# Fitting a nanobody to a strand and helix of YgiN

This site on the quinol monooxygenase YgiN from Geodermatophilus poses a mixed chemical problem. A strand rich in valine offers backbone hydrogen bonds and small nonpolar side chains, while the neighboring helical surface sets leucines among charged residues. A binder has to cover the greasy parts without stranding polar groups away from water.

Target sequence: MSLLVIHLCWTDAGPEELARLQRLLPPVRLLREGPCLHRRTWPSGSRVLGIEVWGDDDAARRHLDELPLDSVAAGLEAPTVVVLVFPEAYRSVLPIVVGTTGEDRDVLSPFAAASARR

Starting nanobody: QVQLQESGGGLVQAGGSLRLSCAASGSIIWFIAMGWYRQAPGKEREFVAGIAINRRTKYADSVKGRFTISRDNDTVYLQMNSLKPEDTAVYYCAAGFKFDLERASNVAYWGQGTQVTVSS

Modelled complex:
């Protein structure tokens, strides 16, 4: 059993796309039941960035299978997705760390650093 | 550092079969898509086949019905049947973080290539 951190980047995404995306993929807070332990999405320049924490590999794969369709429904192309694998021991800590990061959410995302300067 | 290691290339008679394999080292990442490109001498590198994490596949028209791509976690395979001399090329494993690998610009990692030669 592994813990997954999923980083997401939707390009050409404005406030309307973000709002639609958040209705389809709602925020998930700590202590919710289910395989998705945390989800946050936020605007960053002309993009929407996201981070998720998952505790079930099969559930995460099913989510990734549907992600292109959810994106189209929000008016977006499929996102760029980086999935990082952590040992199960991080289950009690990673969702808390991700969930408590303050106002500069871009520090959570590898995509923010890639876009800062070309 | 992620490395893609290809195997299974070689020399085969026309009408024959080969199976290519590509394994990604560095098990701390899931690739969204993996696939194969090829480049014949004097030609541009072209898309052959791709498979996304959800097992959806795409093929170049020139190989449909003859080639089958499959995936087991971070290992991708290309079963090549009914090989023709025009399939002669260096075959490159490709992997990335976008669902579409048909454009080479979406490929994040390339293998070093394996030669496939189909004799008449």
């Amino acid at each position: 059993m592994s813990l997954l951190v999923i980083h997401l980047c939707w390009t050409d995404a404005g406030p309307e796309e973000l709002a639609r995306l958040q209705r389809l993929l709602p925020p998930v807070r700590l202590l919710r039941e289910g395989p998705c332990l945390h989800r946050r999405t936020w605007p960053s320049g002309s993009r929407v960035l996201g981070i998720e924490v998952w505790g079930d590999d099969d559930a995460a794969r099913r989510h990734l299978d549907e992600l292109p369709l959810d994106s189209v429904a929000a008016g977006l192309e499929a996102p760029t997705v980086v999935v990082l694998v952590f040992p199960e021991a991080y289950r009690s800590v990673l969702p808390i760390v991700v969930g408590t990061t303050g106002e500069d959410r871009d520090v959570l995302s590898p995509f923010a650093a890639a876009s800062a300067r070309r | 550092q992620v490395q893609l290691q290809e195997s299974g290339g070689g020399l085969v008679q026309a009408g024959g079969s080969l199976r290519l394999s590509c394994a990604a080292s560095g098990s701390i990442i899931w690739f969204i898509a993996m696939g194969w490109y090829r480049q014949a001498p004097g030609k541009e590198r072209e898309f052959v086949a791709g498979i996304a994490i959800n097992r959806r596949t795409k093929y170049a028209d020139s190989v449909k019905g003859r080639f089958t791509i499959s995936r087991d976690n971070d290992t991708v395979y290309l079963q090549m049947n009914s090989l023709k001399p025009e399939d002669t090329a260096v075959y490159y494993c490709a992997a990335g973080f976008k669902f579409d690998l048909e454009r080479a610009s979406n490929v994040a990692y390339w293998g070093q290539g394996t030669q496939v030669t189909v004799s008449s």

All structures and binding effects here are computed, not measured. Residues are numbered sequentially along each chain, not by an antibody scheme. Each mutant is made from, and compared with, the best design so far, called the incumbent.

## Aspartate in place of Trp30

Aspartate in place of Trp30 is predicted to leave the binder far less able to bind the target. In CDR1, the tryptophan lies against target Leu4, Asp57, Ala60, Arg61, Leu64 and Val83, and its backbone hydrogen-bonds to that of Val83. The mutant has no reliable pose, plausibly because a small carboxylate covers little of this patch and is costly to bury. Trp30 stays.

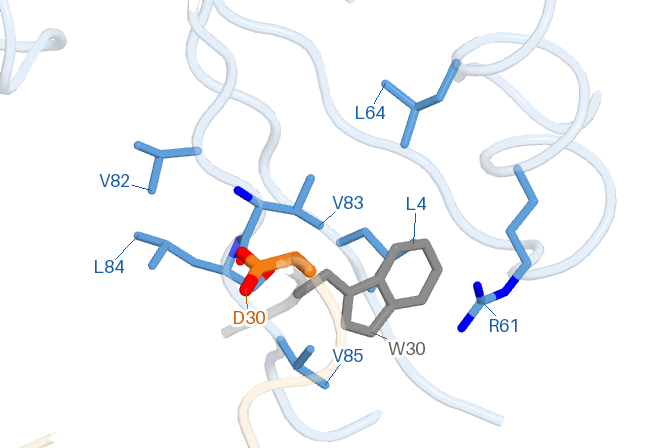
Aspartate (orange) in place of Trp30 (gray), overlaid on the incumbent's pose, with target residues including Leu4, Arg61, Leu64 and Val83 in blue. These views use one predicted model apiece and draw its polar contacts as dashes; the discussion ignores those that don't recur across predictions.

## Tyrosine in place of Phe97

Tyrosine goes in place of Phe97, and the computed verdict is a large loss. This CDR3 phenylalanine rests on target Val82 and shares a backbone hydrogen bond with Val81. Tyrosine adds only a hydroxyl, yet the mutant cannot be placed with confidence. The contacts do not explain so large an effect, and the substitution is dropped.

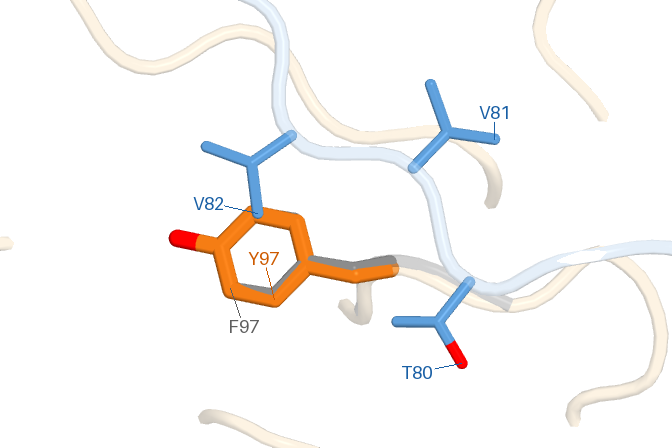
Tyrosine in place of Phe97, overlaid beside target Thr80, Val81 and Val82.

## Arginine in place of Asn54

With arginine in place of Asn54, the binder is expected to bind more strongly. The asparagine, in CDR2, touches target Asp65; arginine instead forms a salt bridge with Asp58 and lies along Arg61. Its length and charge appear to suit this charged surface.

Other contacts shift too. Binder Ile32 gains target Leu64, binder Ile53 gains Asp65 and binder Phe99 gains Val81, while binder Trp30 loses Asp57. The benefit may therefore extend beyond the salt bridge. This mutant becomes the incumbent.

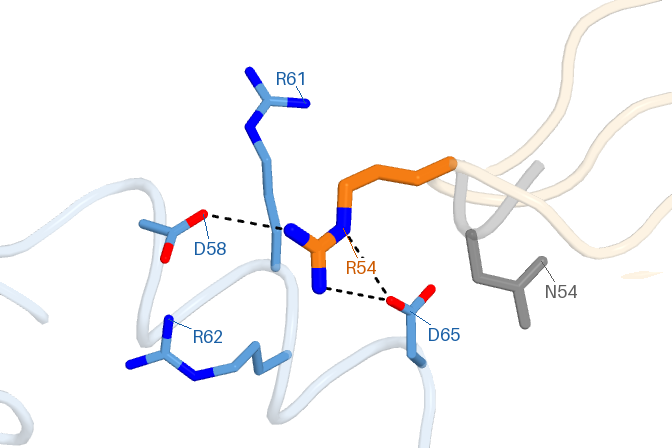
Arginine in place of Asn54, with target Asp58, Arg61, Arg62 and Asp65.

## Arginine in place of Trp30

With arginine in place of Trp30, the modelled complex seems far more loosely bound. The tryptophan now covers target Arg61, Leu64 and Val83. No dependable pose emerges for the mutant, perhaps because it gives up a flat ring and brings positive charge toward Arg61. The incumbent stands.

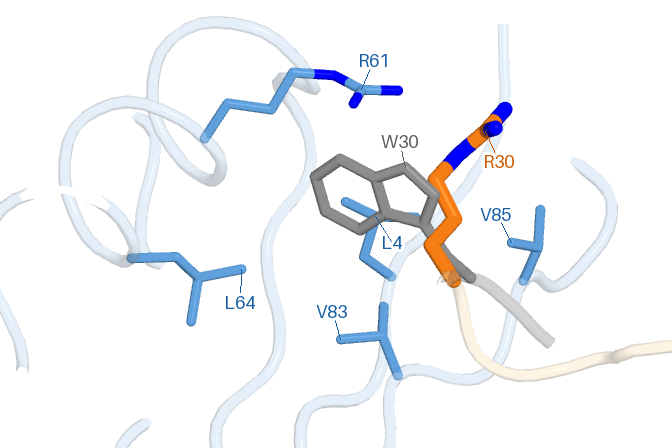
Arginine in place of Trp30, overlaid near target Arg61, Leu64 and Val83.

## Asparagine in place of Ile32

The mutant with asparagine in place of Ile32 is predicted to be much less able to bind. This CDR1 isoleucine spans the two halves of the site, touching target Leu64 on the helix and Val81 on the strand. An amide would probably lack hydrogen-bond partners between those side chains. The mutant's pose is uncertain, and Ile32 is kept.

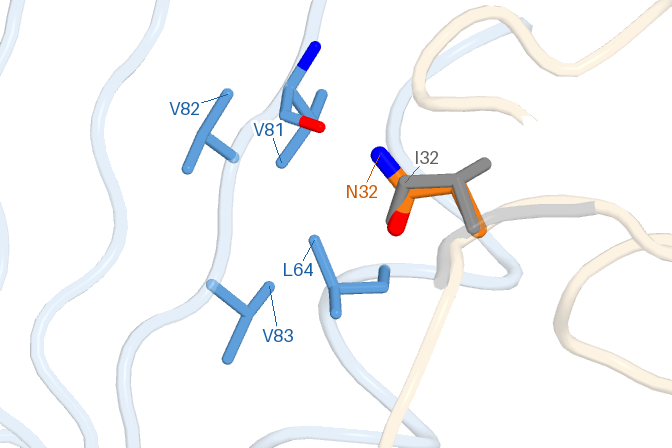
Asparagine in place of Ile32, overlaid near target Leu64 and Val81.

## Leucine in place of Phe97

For leucine in place of Phe97, the predicted verdict is a large loss. Leucine remains hydrophobic, but no trustworthy arrangement replaces the phenylalanine's contacts with target Val81 and Val82. Nonpolar character alone seems insufficient here, and Phe97 stays.

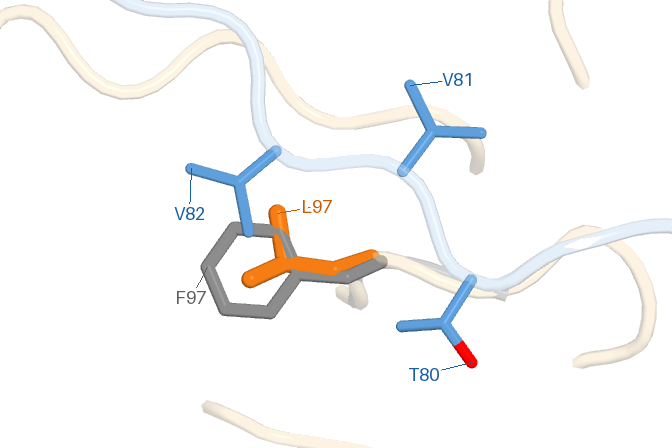
Leucine in place of Phe97, superimposed beside target Thr80, Val81 and Val82.

## Glycine in place of Phe99

Once glycine stands in place of Phe99, the binder is expected to bind far more weakly. This CDR3 ring nestles among target Leu67, Pro68, Ala78 and Val81. Glycine removes the side chain and frees the backbone, either of which could explain the lack of a settled pose. The incumbent is unchanged.

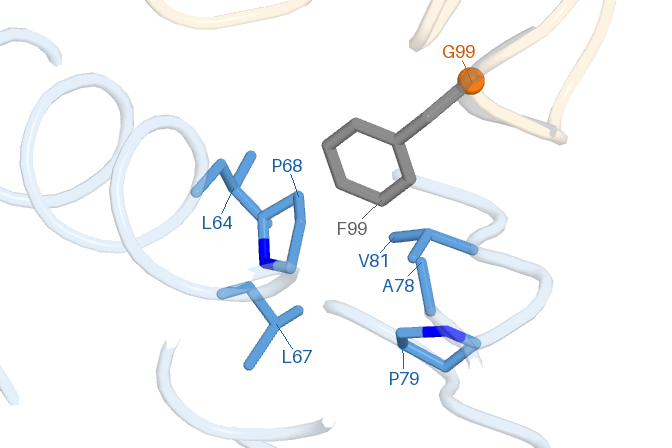
Glycine in place of Phe99, overlaid near target Leu67, Pro68, Ala78 and Val81.

## Lysine in place of Ile53

With lysine in place of Ile53, the computed complex seems much looser. The CDR2 isoleucine sits against target Arg61, Leu64 and Asp65. Lysine could in principle pair with Asp65, but the mutant finds no convincing pose. Poorer packing on Leu64 and repulsion from Arg61 may both contribute. Ile53 is retained.

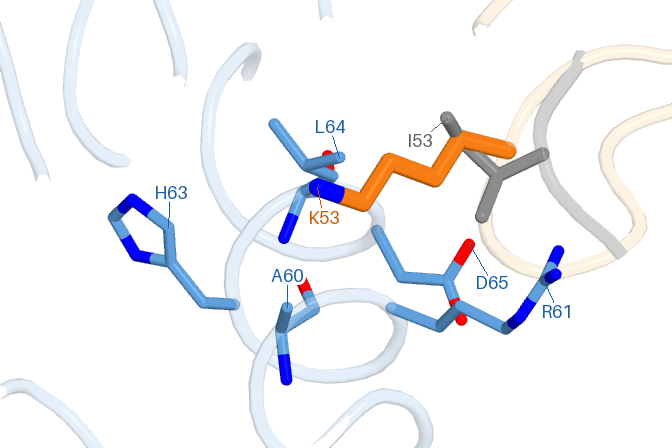
Lysine in place of Ile53, overlaid near target Arg61, Leu64 and Asp65.

## Methionine in place of Phe99

Methionine in place of Phe99 is predicted to leave the binder far less able to bind. Although it restores much of the bulk that glycine lacks, its placement is also unresolved. The patch around target Leu67, Pro68, Ala78 and Val81 may prefer a rigid ring to a flexible chain. The mutant is set aside.

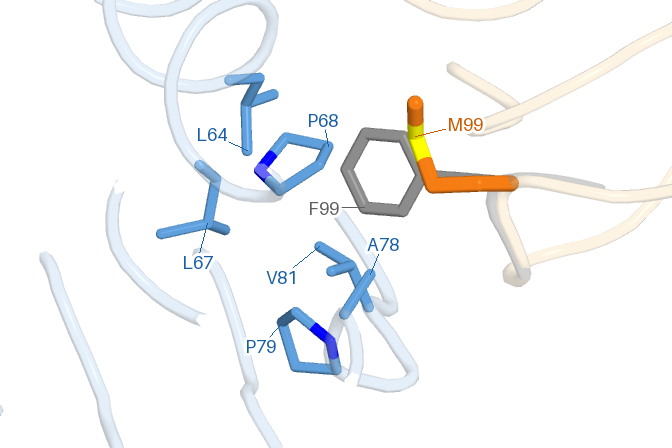
Methionine in place of Phe99, superimposed near target Leu67, Pro68, Ala78 and Val81.

## Lysine in place of Phe99

Lysine goes in place of Phe99, and the computed verdict is a large loss. The ring's partners on the target are all nonpolar, so an ammonium group would likely shed water with little compensation. There is no reliable pose, and Phe99 stays.

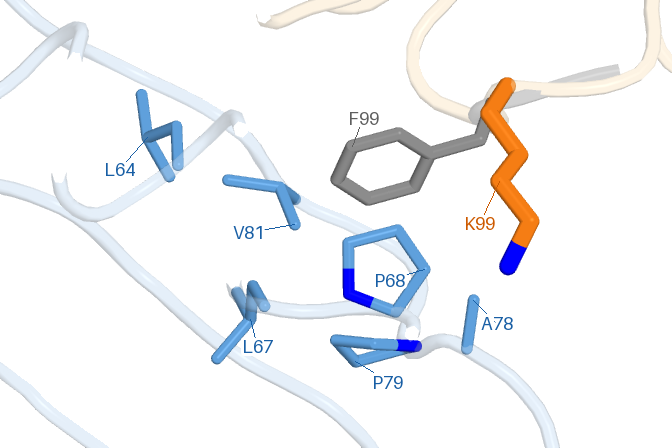
Lysine in place of Phe99, overlaid near target Leu67, Pro68, Ala78 and Val81.

## Leucine in place of Arg54

With leucine in place of Arg54, the binder is expected to bind much more weakly. Arginine pairs with target Asp58 and leans on Arg61, whereas the mutant has no well-defined placement. Leucine cannot make that salt bridge and probably suits the charged surroundings poorly. Arg54 is kept.

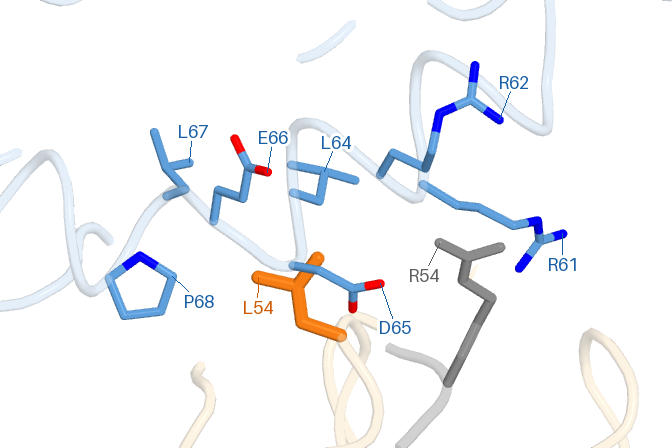
Leucine in place of Arg54, overlaid near target Arg61, Arg62 and Asp65.

## Valine in place of Arg54

With valine in place of Arg54, the modelled complex seems far more loosely bound. Valine has neither the charge to pair with target Asp58 nor arginine's length to lay along Arg61, and the pose is again uncertain. Together with leucine, it suggests that hydrocarbon side chains do not suit this position. The incumbent stands.

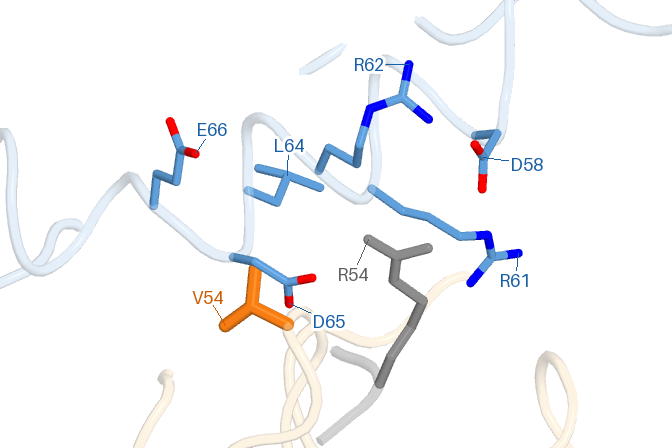
Valine in place of Arg54, superimposed near target Asp58, Arg61 and Asp65.

## Tyrosine in place of Trp30

Tyrosine in place of Trp30 is predicted to leave the binder better able to bind. Tyrosine keeps both the backbone hydrogen bond and the packing with target Val83, but gives up the tryptophan's contacts with Arg61 and Leu64. Those changes do not by themselves explain a gain. Given the aspartate and arginine results, an aromatic ring seems to matter, and the smaller one may fit more easily beside the strand. This mutant, which also carries Arg54, becomes the incumbent.

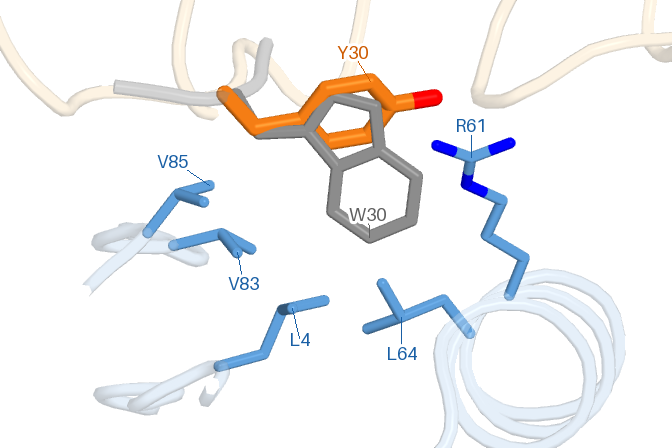
Tyrosine in place of Trp30, with target Leu4, Arg61, Leu64, Val83 and Val85.

## Threonine in place of Arg54

For threonine in place of Arg54, the predicted verdict is a large loss. In the new incumbent, the arginine no longer pairs with target Asp58, though it still lies on Arg61 despite their like charges. A lost salt bridge therefore cannot explain why this mutant has no dependable pose. Threonine is polar, but may be too short or too branched to follow the helix surface. Arg54 stays.

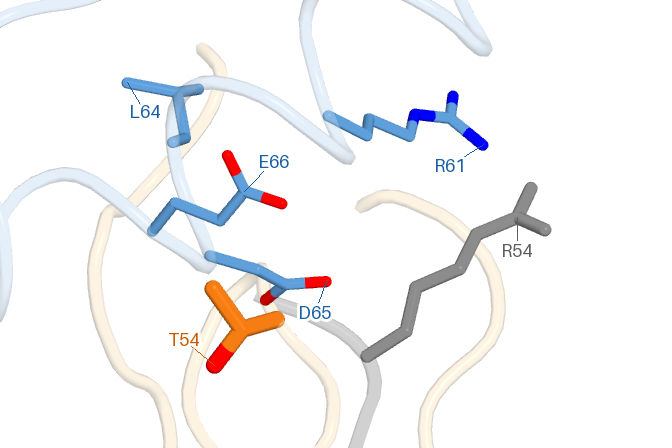
Threonine in place of Arg54, overlaid near target Arg61, Leu64 and Asp65.

## Lysine in place of Ala52

Once lysine stands in place of Ala52, the binder is expected to bind far more weakly. This CDR2 alanine only grazes target Asp65, so its contacts say little about why the mutant cannot be placed reliably. A long, charged side chain might crowd the loop and disturb its neighbors. The substitution is dropped.

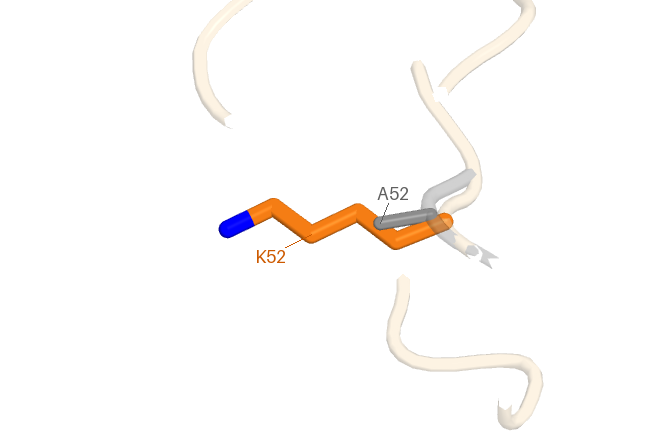
Lysine in place of Ala52, overlaid on the incumbent's pose, with no target residue near enough to draw.

## Isoleucine in place of Phe99

With isoleucine in place of Phe99, the computed complex seems much more loosely bound. The ring now touches target Pro79 as well as Leu67, Pro68, Ala78 and Val81. Isoleucine yields no convincing pose, which, as with methionine, suggests that an aliphatic chain cannot match the flat aromatic face. Phe99 is retained.

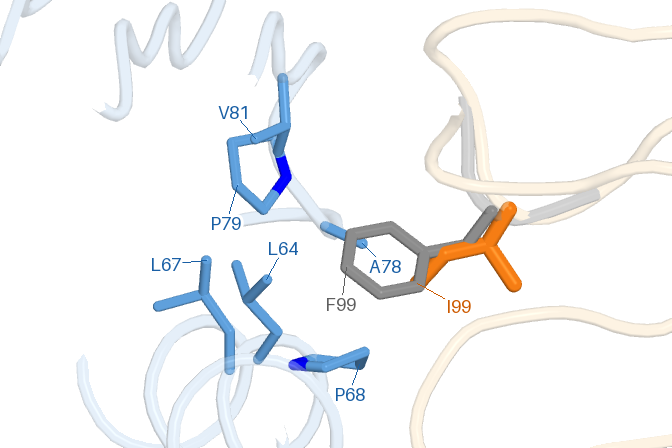
Isoleucine in place of Phe99, overlaid near target Leu67, Pro68, Ala78, Pro79 and Val81.

## Methionine in place of Phe97

The mutant with methionine in place of Phe97 is predicted to be far less able to bind. Its backbone could still bond to target Val81, yet its pose is unresolved. As with leucine, the side chain may fail to reproduce the ring's fit on Val82. The incumbent is unchanged.

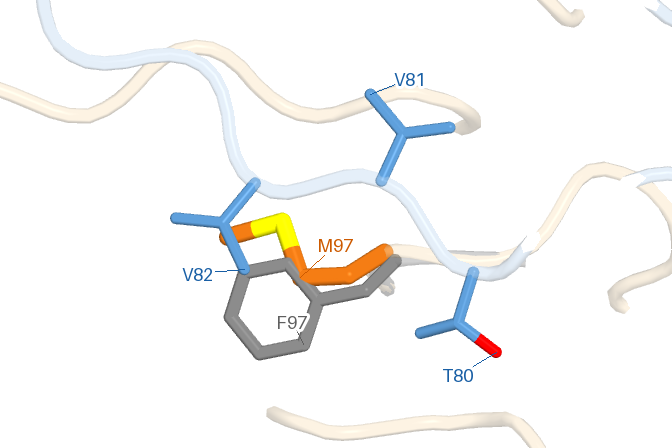
Methionine in place of Phe97, superimposed beside target Thr80, Val81 and Val82.

## Proline in place of Phe97

Proline goes in place of Phe97, and the computed verdict is a large loss. This mutant does have an interpretable pose. The backbone hydrogen bond with target Val81 survives, presumably through the carbonyl since proline has no amide hydrogen, but the side chain meets Thr80 instead of Val82. That bond alone is evidently not enough, and proline may also constrain the loop. Phe97 stays.

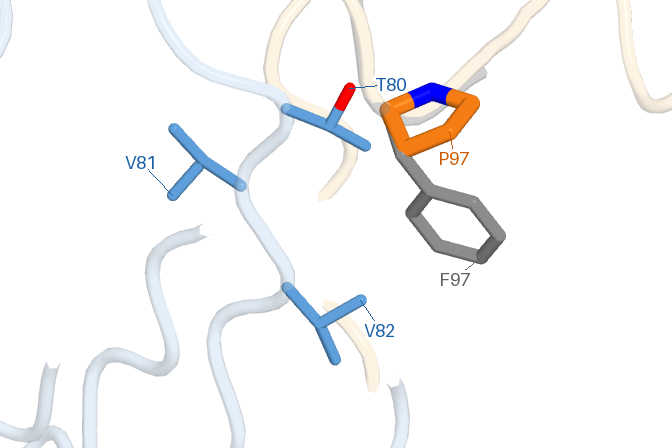
Proline in place of Phe97, with target Thr80, Val81 and Val82.

## Histidine in place of Arg55

With histidine in place of Arg55, the binder is expected to bind much more weakly. This CDR2 arginine forms a salt bridge with target Asp65. Histidine is shorter and mostly uncharged at neutral pH, so it probably cannot sustain the pairing. No reliable pose emerges, and Arg55 is kept.

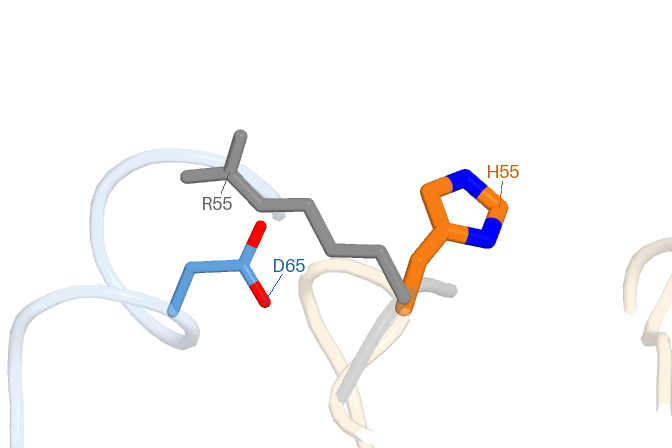
Histidine in place of Arg55, overlaid beside target Asp65.

## The final design and what the target wants

The best design carries arginine in place of Asn54 and tyrosine in place of Trp30. It is predicted to bind far better than the starting nanobody, with a confidently modelled interface.

Final sequence: QVQLQESGGGLVQAGGSLRLSCAASGSIIYFIAMGWYRQAPGKEREFVAGIAIRRRTKYADSVKGRFTISRDNDTVYLQMNSLKPEDTAVYYCAAGFKFDLERASNVAYWGQGTQVTVSS

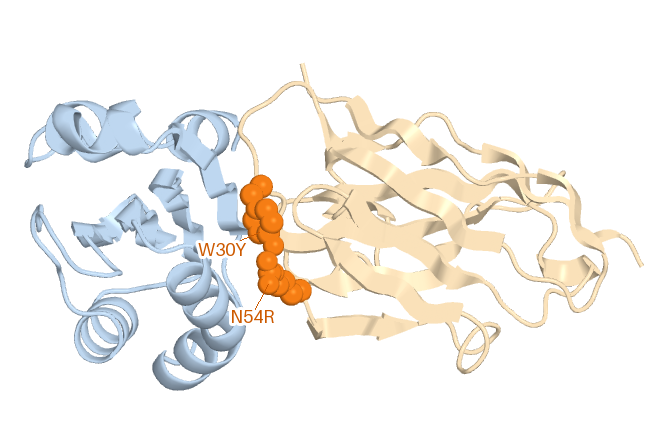
The whole final complex, with the target in pale blue, the binder in pale orange and the substituted Tyr30 and Arg54 side chains as orange spheres.

The predictions favor a binder that pairs with the target strand through its backbone: binder Ile28 with Val85, Tyr30 with Val83 and Phe97 with Val81. Nonpolar side chains surround these bonds, with binder Ile28 on target Leu84 and Phe86, Ile32 between Leu64 and Val81, and Phe99 in the patch around Pro68 and Ala78. Among the residues tried, tyrosine does best at binder position 30, and only phenylalanine serves at 97 and 99.

Against the target helix, the predictions favor a small residue at binder position 52, a branched hydrophobic one at 53, and arginines at 54 and 55, the first lying along target Arg61 and the second pairing with Asp65. They disfavor charge at binder positions 30, 52, 53 and 99, an amide at 32, shorter replacements for either arginine, and even conservative changes to the two phenylalanines.